# Fitting a nanobody to the helix and strand edges of an NTF2 family protein

A lone glutamate, standing on a helix, was the only acidic residue in a site that otherwise offered mostly hydrophobic side chains, with a few polar and basic ones. The target was a nuclear transport factor 2 family protein from an unclassified Pseudomonas, possibly just one domain of it, and the binder was a 121-residue nanobody. Nothing was tested at the bench: all structures and effects on binding were computed.

Target sequence: MSAQLVLSFVAAAERLDMAAMLKCLHPDCEFRNQPLPGWTVARGLPAVSRQLRALLWLVRDFKVLSIRKVKQVDGVLSFVRSERLNVLGRIVELEISAEFRFRDGRIVYWQDDFSLGELRSVLFKRCR

Starting nanobody: EVQLVESGGGLVQPGGSLRLSCAASGSPLFVFLMAWYRQAPGKGRELVAGITYDGRTNYADSVKGRFTISRDNAKNTLYLQMNSLRPEDTAVYYCAFRTVYTDDGPAPDYWGQGTLVTVSS

In silico complex, binder last:
Amino acid sequence: MSAQLVLSFVAAAERLDMAAMLKCLHPDCEFRNQPLPGWTVARGLPAVSRQLRALLWLVRDFKVLSIRKVKQVDGVLSFVRSERLNVLGRIVELEISAEFRFRDGRIVYWQDDFSLGELRSVLFKRCR
Amino acid sequence: EVQLVESGGGLVQPGGSLRLSCAASGSPLFVFLMAWYRQAPGKGRELVAGITYDGRTNYADSVKGRFTISRDNAKNTLYLQMNSLRPEDTAVYYCAFRTVYTDDGPAPDYWGQGTLVTVSS
Repeated sequence: MSAQLVLSFVAAAERLDMAAMLKCLHPDCEFRNQPLPGWTVARGLPAVSRQLRALLWLVRDFKVLSIRKVKQVDGVLSFVRSERLNVLGRIVELEISAEFRFRDGRIVYWQDDFSLGELRSVLFKRCR
Repeated sequence: EVQLVESGGGLVQPGGSLRLSCAASGSPLFVFLMAWYRQAPGKGRELVAGITYDGRTNYADSVKGRFTISRDNAKNTLYLQMNSLRPEDTAVYYCAFRTVYTDDGPAPDYWGQGTLVTVSS
């Protein structure tokens, strides 16, 4: 059940389908990007909505390349994904550790963790 | 361990209908493709219909418009509704799941034992 909900959420994101994504989210949902400062945490569906819209606008091309290390322990679903992004005109591939928690059959918590230093390095990498 | 068990096969007259079911046990967390394959005597195994994790379906040309693949996420069950059956649909039908996501290989990693469908007067 929970895993299928997350797959639906990921599929909606790859389609850039905000309405389908929002249907997967609990009204009290929290979205956290672990490397970023605490003030960037979105709490509640309106705030998560606004942040997702901004992210989908900024990242014009989003594709999941692989999903591995899938497990669910004590109601927490976690996995590692690789994804390809078009950020500011540069194509980058990131490895992201994701964690999802659920309430009332919906996602109530979503955390992505990734290397901020590695992302910065790729974005400002000099071509030789 | 994931196990797939097909049911619903049997003998049916041309023009008739059957509904195949596939029940999964051992609960893989992620399933990226659910599919039906078939193998007629002396032939290779061929894809009949598939449904991806994002709900997109595809069908072999020979069954398009006659067969419908569907799933019940609550019961973790895959279905194949087979209408307007023809003698050339006679085959062993296999349920198959792909639980590994890679960018190059759609081959399923779990297979059922198969269920026989015979279309004959």

Residues were numbered sequentially along each chain, without an antibody numbering scheme. Every mutation was in the binder.

## CDR1, CDR3 and the strand around I67

The first mutant combined F to V at position 32 in CDR1 with V to T at position 100, Y to L at position 101 and D to E at position 103 in CDR3. It outperformed the start in silico and became the running best. The start had no dependable placement, whereas now V32 rested on the target's helical L7, and L101 lay against the target's I67, their backbones hydrogen-bonded. T100 only grazed the target and E103 made no lasting contact. Smaller hydrophobic side chains may have let the loops approach more closely.

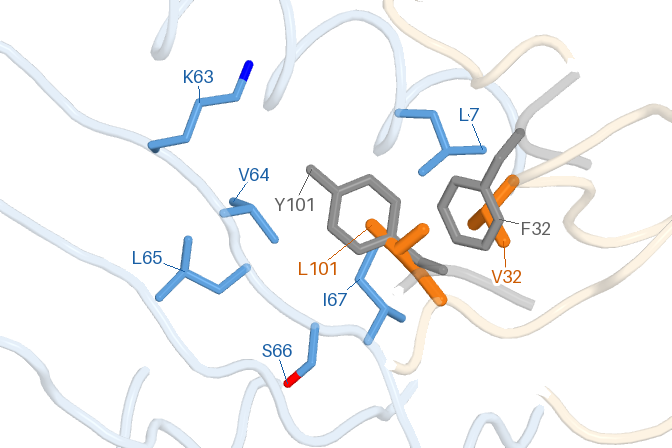
Y to L at position 101 and F to V at position 32 near target L7 and I67, with old side chains gray, new ones orange and target residues blue. These views use one predicted model apiece and draw its polar contacts as dashes; some don't hold up in repeat predictions, and the text doesn't count them.

Next came L to A at position 29 and L to S at position 101, which scored far below the running best. No reliable pose remained. L29 had only brushed the target, so replacing the leucine on target I67 with a small polar group was the likelier cause.

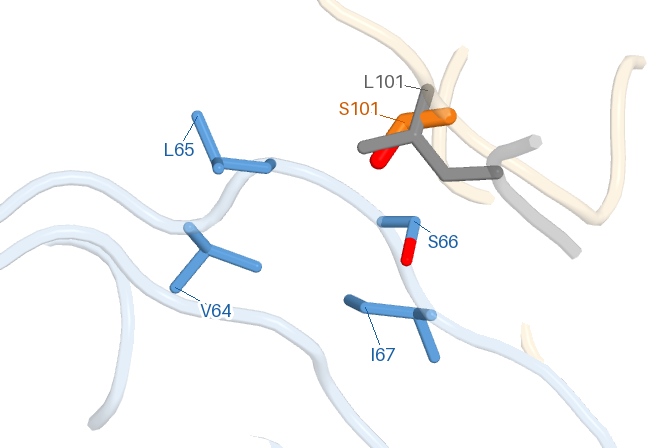
L to S at position 101 beside target residues V64 to I67.

With S to I at position 27 and T to I at position 100, the design was expected to be a much weaker binder. It had no settled placement. S27 had skimmed the target's M1, and T100 its I67 and V70, contacts too faint to explain the drop.

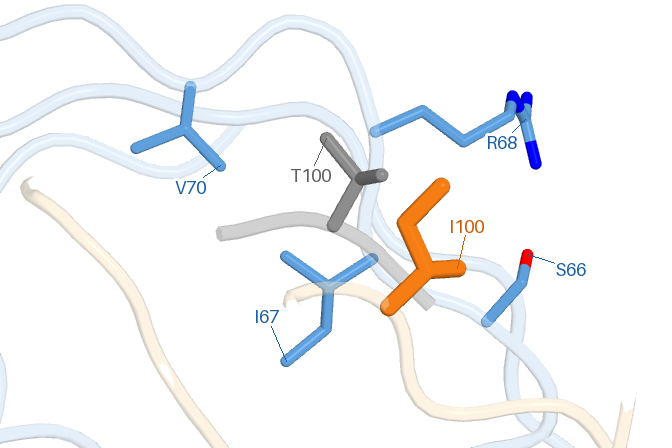
T to I at position 100 near target I67, R68 and V70.

A mutant carrying D to N at position 54 in CDR2, T to D at position 99, L to I at position 101 and T to S at position 102 underperformed badly in silico. Its pose became uncertain. D54 had formed a salt bridge with target K63 while lying near the like-charged E14, and T102 had leaned on target R68. Isoleucine branches closer to the backbone than leucine and may have fitted target I67 poorly, but no mutation was tested alone.

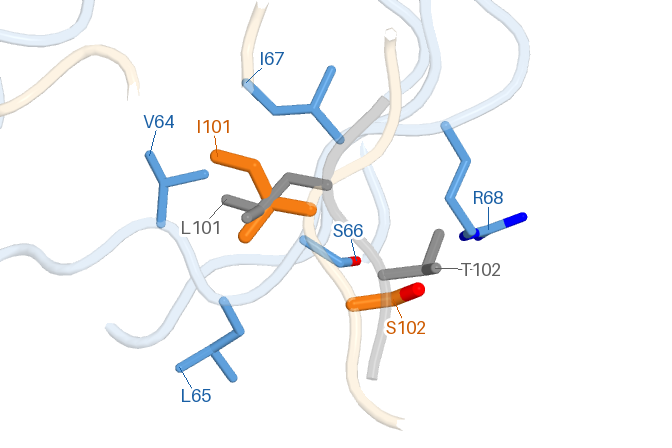
L to I at position 101 and T to S at position 102 along target V64 to R68.

## CDR2 and its neighbors at the helix

Pairing P to F at position 28 with Y to F at position 53 gave a design that scored well below the running best. It could not be placed with any certainty. Y53 had laid its ring across the target's L7, V10 and A11 and hydrogen-bonded to the glutamate, E14. Phenylalanine lacks the hydroxyl suited to that bond, although a bulky ring replacing P28, which had grazed target M1, could also have hurt.

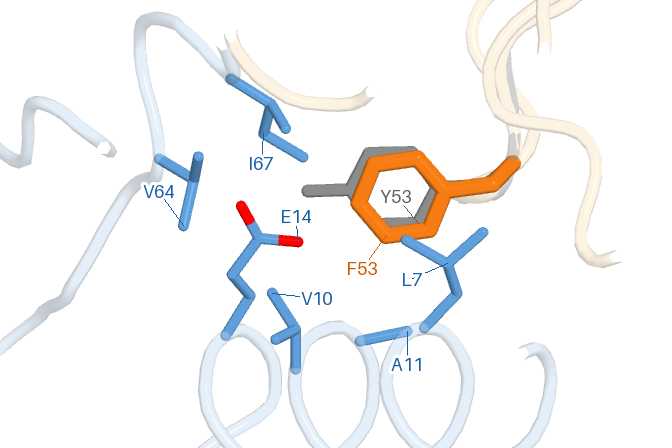
Y to F at position 53, overlaid on the earlier design's pose, near target L7, V10, A11 and E14.

P to L at position 28, L to G at position 29, T to I at position 99 and L to R at position 101 together made for a far weaker predicted binder. No convincing pose emerged. Arginine put a charge where leucine had covered target I67, and losing a proline while gaining a glycine may have loosened CDR1.

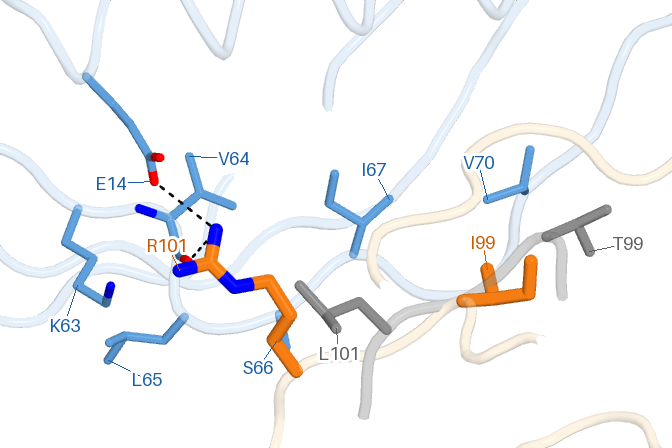
L to R at position 101 and T to I at position 99 near target K63 to I67 and V70.

The mutant with L to Y at position 29 and D to N at position 54 scored above the running best and replaced it. Y29 only brushed target Q4, but N54 sat against target A11 and hydrogen-bonded to E14, while binder Y53 gained contact with I67. A neutral amide can donate a hydrogen bond to a carboxylate that aspartate would repel, which plausibly outweighed the lost salt bridge to K63. The earlier mutant containing N54 may therefore have suffered from its other mutations.

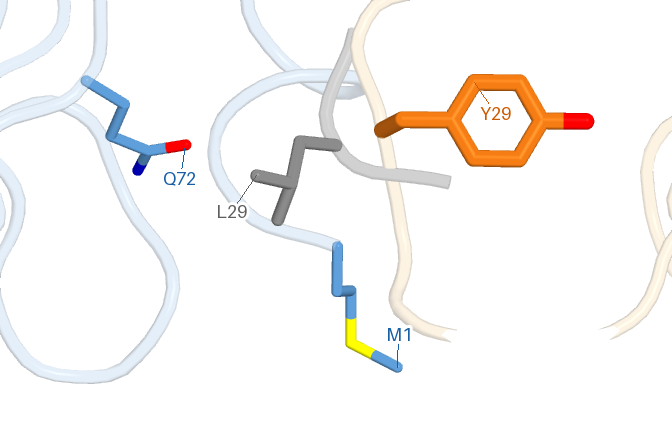
L to Y at position 29 near target M1 and Q72.

V to E at position 32, N to D at position 54, T to P at position 99 and L to F at position 101 underperformed by a wide margin in silico. The binder lost its defined placement. The mutations put an acid where valine had met target L7, restored the acid that had lain near E14, and enlarged the side chain that had covered I67. Any of these, or proline's constraint on CDR3, could have been responsible.

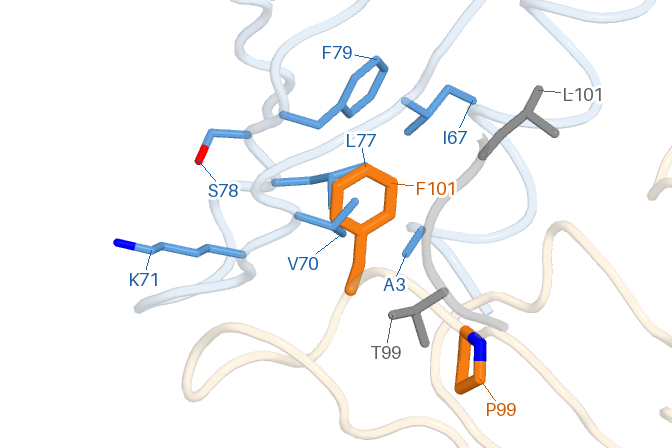
L to F at position 101 and T to P at position 99, overlaid on the earlier design's pose, with target I67, V70, L77 and F79.

Another mutant made V to T at position 31, V to M at position 32, Y to F at position 53 and T to V at position 100, and was expected to be a much weaker binder. Its position on the target was unresolved. V31 and T100 had made only glancing contacts, so suspicion fell on the missing hydroxyl for target E14 and on the longer side chain where V32 had met L7.

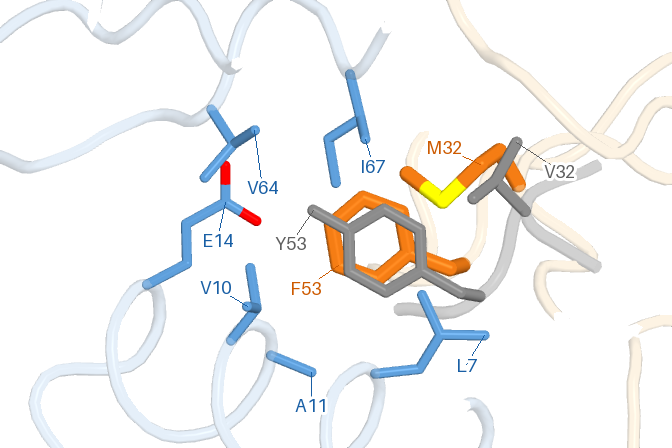
Y to F at position 53 and V to M at position 32 near target L7, V10, A11 and E14.

## The rim and center of the interface

T to S at position 52 in CDR2, together with P to G at position 106 in CDR3, outperformed the running best in silico, and both were carried forward. Neither position held a lasting target contact before or after. Binder Y53 traded its packing on target I67 for packing on E14, and T102 came off R68. The loops may have settled differently, but the contacts did not explain the gain.

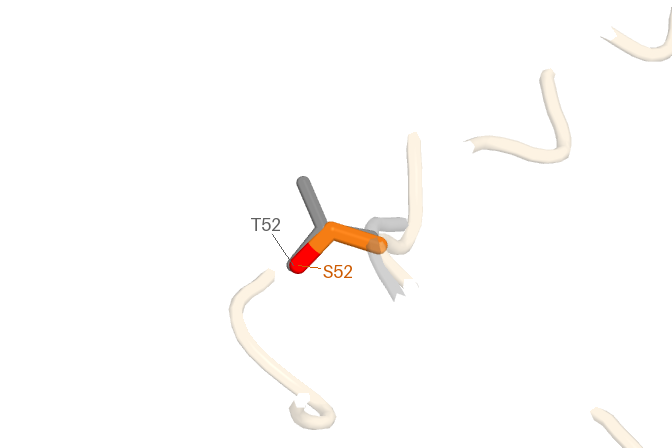
T to S at position 52, with no target residue near enough to be drawn.

Y to F at position 53 with L to N at position 101 scored far below the new running best. No trustworthy pose was found. Both mutations altered well-engaged residues, removing the hydroxyl suited to target E14 and putting a polar amide where leucine had rested on S66 and I67.

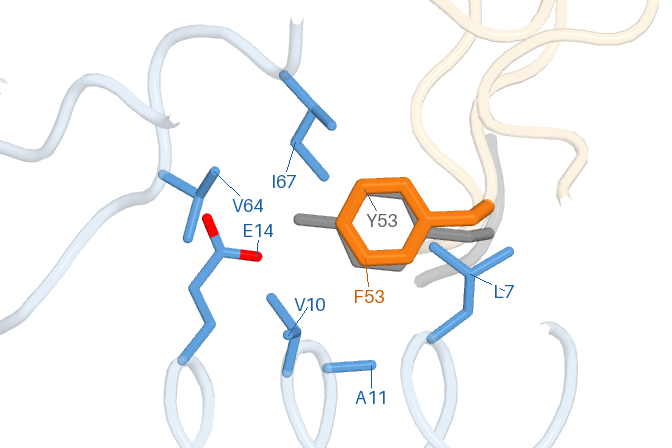
Y to F at position 53 near target L7, V10, A11 and E14.

For V to A at position 31 and L to E at position 101, the prediction was a much weaker binder. E101 kept the backbone hydrogen bond to target I67 but lost the packing on S66 and I67. A31 lacked V31's backbone hydrogen bond to target Q4, and V32 left L7. New contacts from binder P28 to target Q72 and from T102 to R68 did not compensate. Pairing backbones with the strand was apparently not enough.

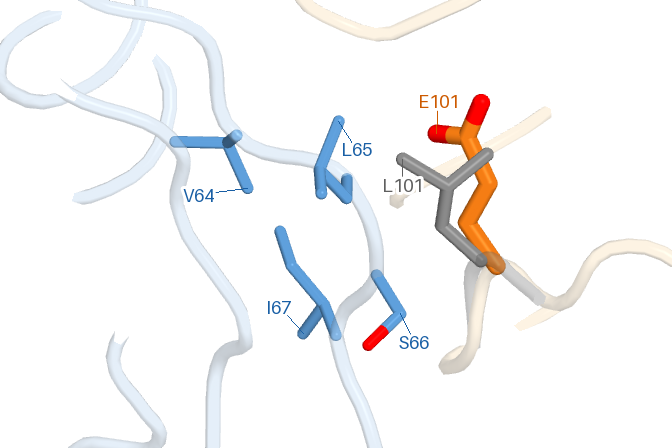
L to E at position 101 beside target V64 to I67.

The combination of R to Q at position 56 in CDR2 and T to V at position 99 scored below the running best. Glutamine removed a positive charge near target K63 but made no steady contact, and V99 grazed V70 as threonine had. Binder L101 gained target L65, while F30 lost A3. Relieving the repulsion did not yield a net gain, perhaps because the packing shifted.

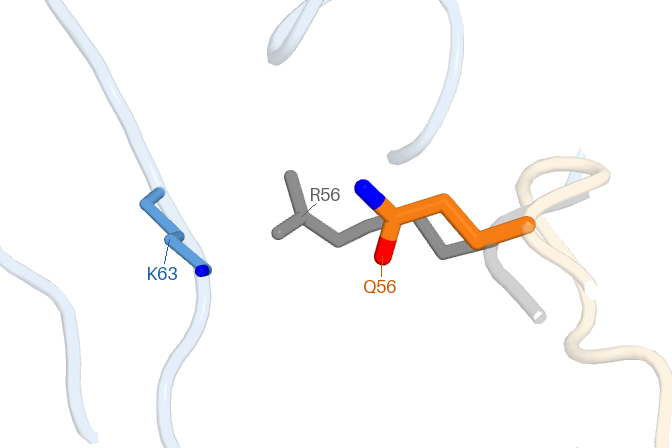
R to Q at position 56 near target K63.

## CDR1 between helix and strands

F to Y at position 30 with L to I at position 101 underperformed heavily in silico. The model found no dependable pose. F30 had nestled among the target's A3, L7, I67, V70, L77 and F79, a hydrophobic pocket where a hydroxyl would probably be crowded or lack a partner. Isoleucine in place of the leucine on target I67 was an equally open suspect.

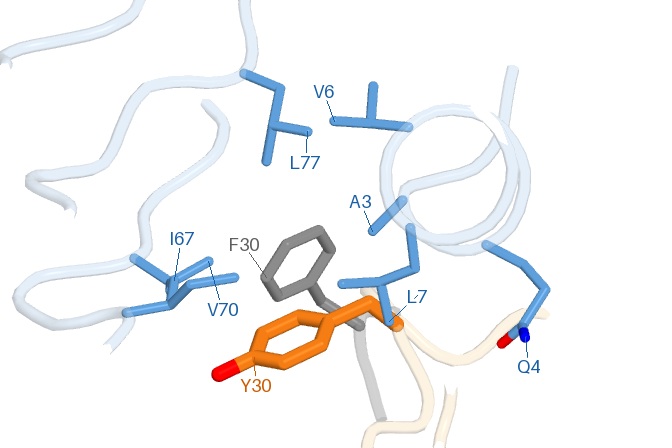
F to Y at position 30 among target A3, L7, I67, V70 and L77.

A mutant with Y to V at position 29 and L to V at position 101 scored far below the running best. It too lacked a clear placement. Y29 had only skimmed the target, so valine's shorter reach toward S66 and I67 seemed the more likely cause.

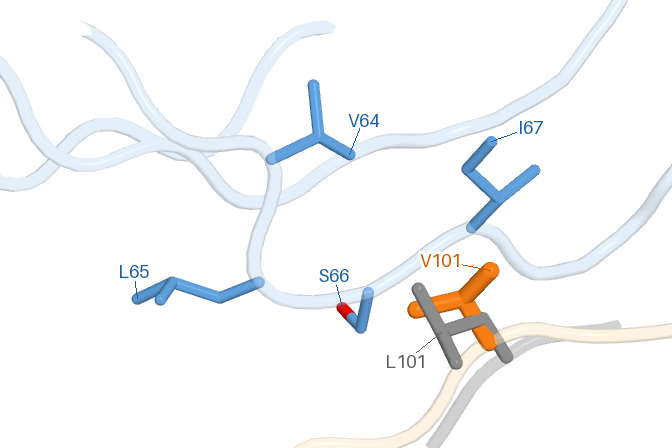
L to V at position 101 beside target V64 to I67.

## What the target asked of a binder

The best design overall was the one that introduced S52 and G106, keeping V32, T100, L101, E103, Y29 and N54 from earlier mutants. It was expected to be a far stronger binder than the start, though its modelled interface was only moderately certain.

Best design: EVQLVESGGGLVQPGGSLRLSCAASGSPYFVVLMAWYRQAPGKGRELVAGISYNGRTNYADSVKGRFTISRDNAKNTLYLQMNSLRPEDTAVYYCAFRTTLTEDGGAPDYWGQGTLVTVSS

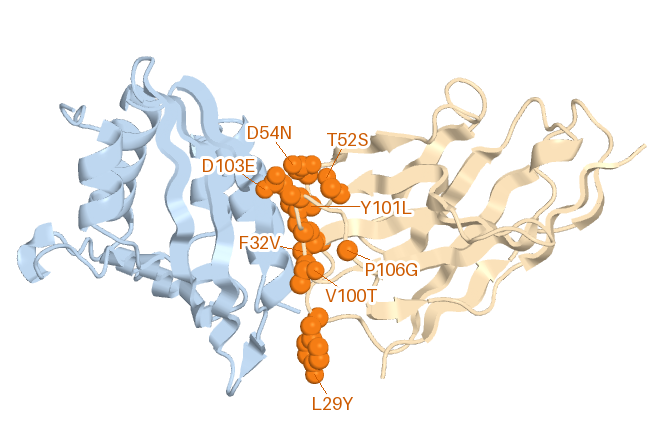
The whole final complex, with the target pale blue, the binder pale orange and side chains that differ from the start as orange spheres.

The predictions favored hydrophobic side chains of particular shapes: phenylalanine at binder position 30 in the pocket between helix and strands, valine at 32 against target L7 and I67, and leucine at 101 on S66 and I67. Backbone hydrogen bonds from V31 to target Q4 and from L101 to I67 accompanied that packing. Around target E14, they favored neutral hydrogen-bond donors, with tyrosine at 53 also covering the helix and asparagine at 54 resting on A11.

They argued against an acid beside E14, losing the hydroxyl at 53, adding polarity at 30 or 32, and every replacement tried for leucine at 101. Because each mutant carried several mutations, these preferences remained inferences from combinations.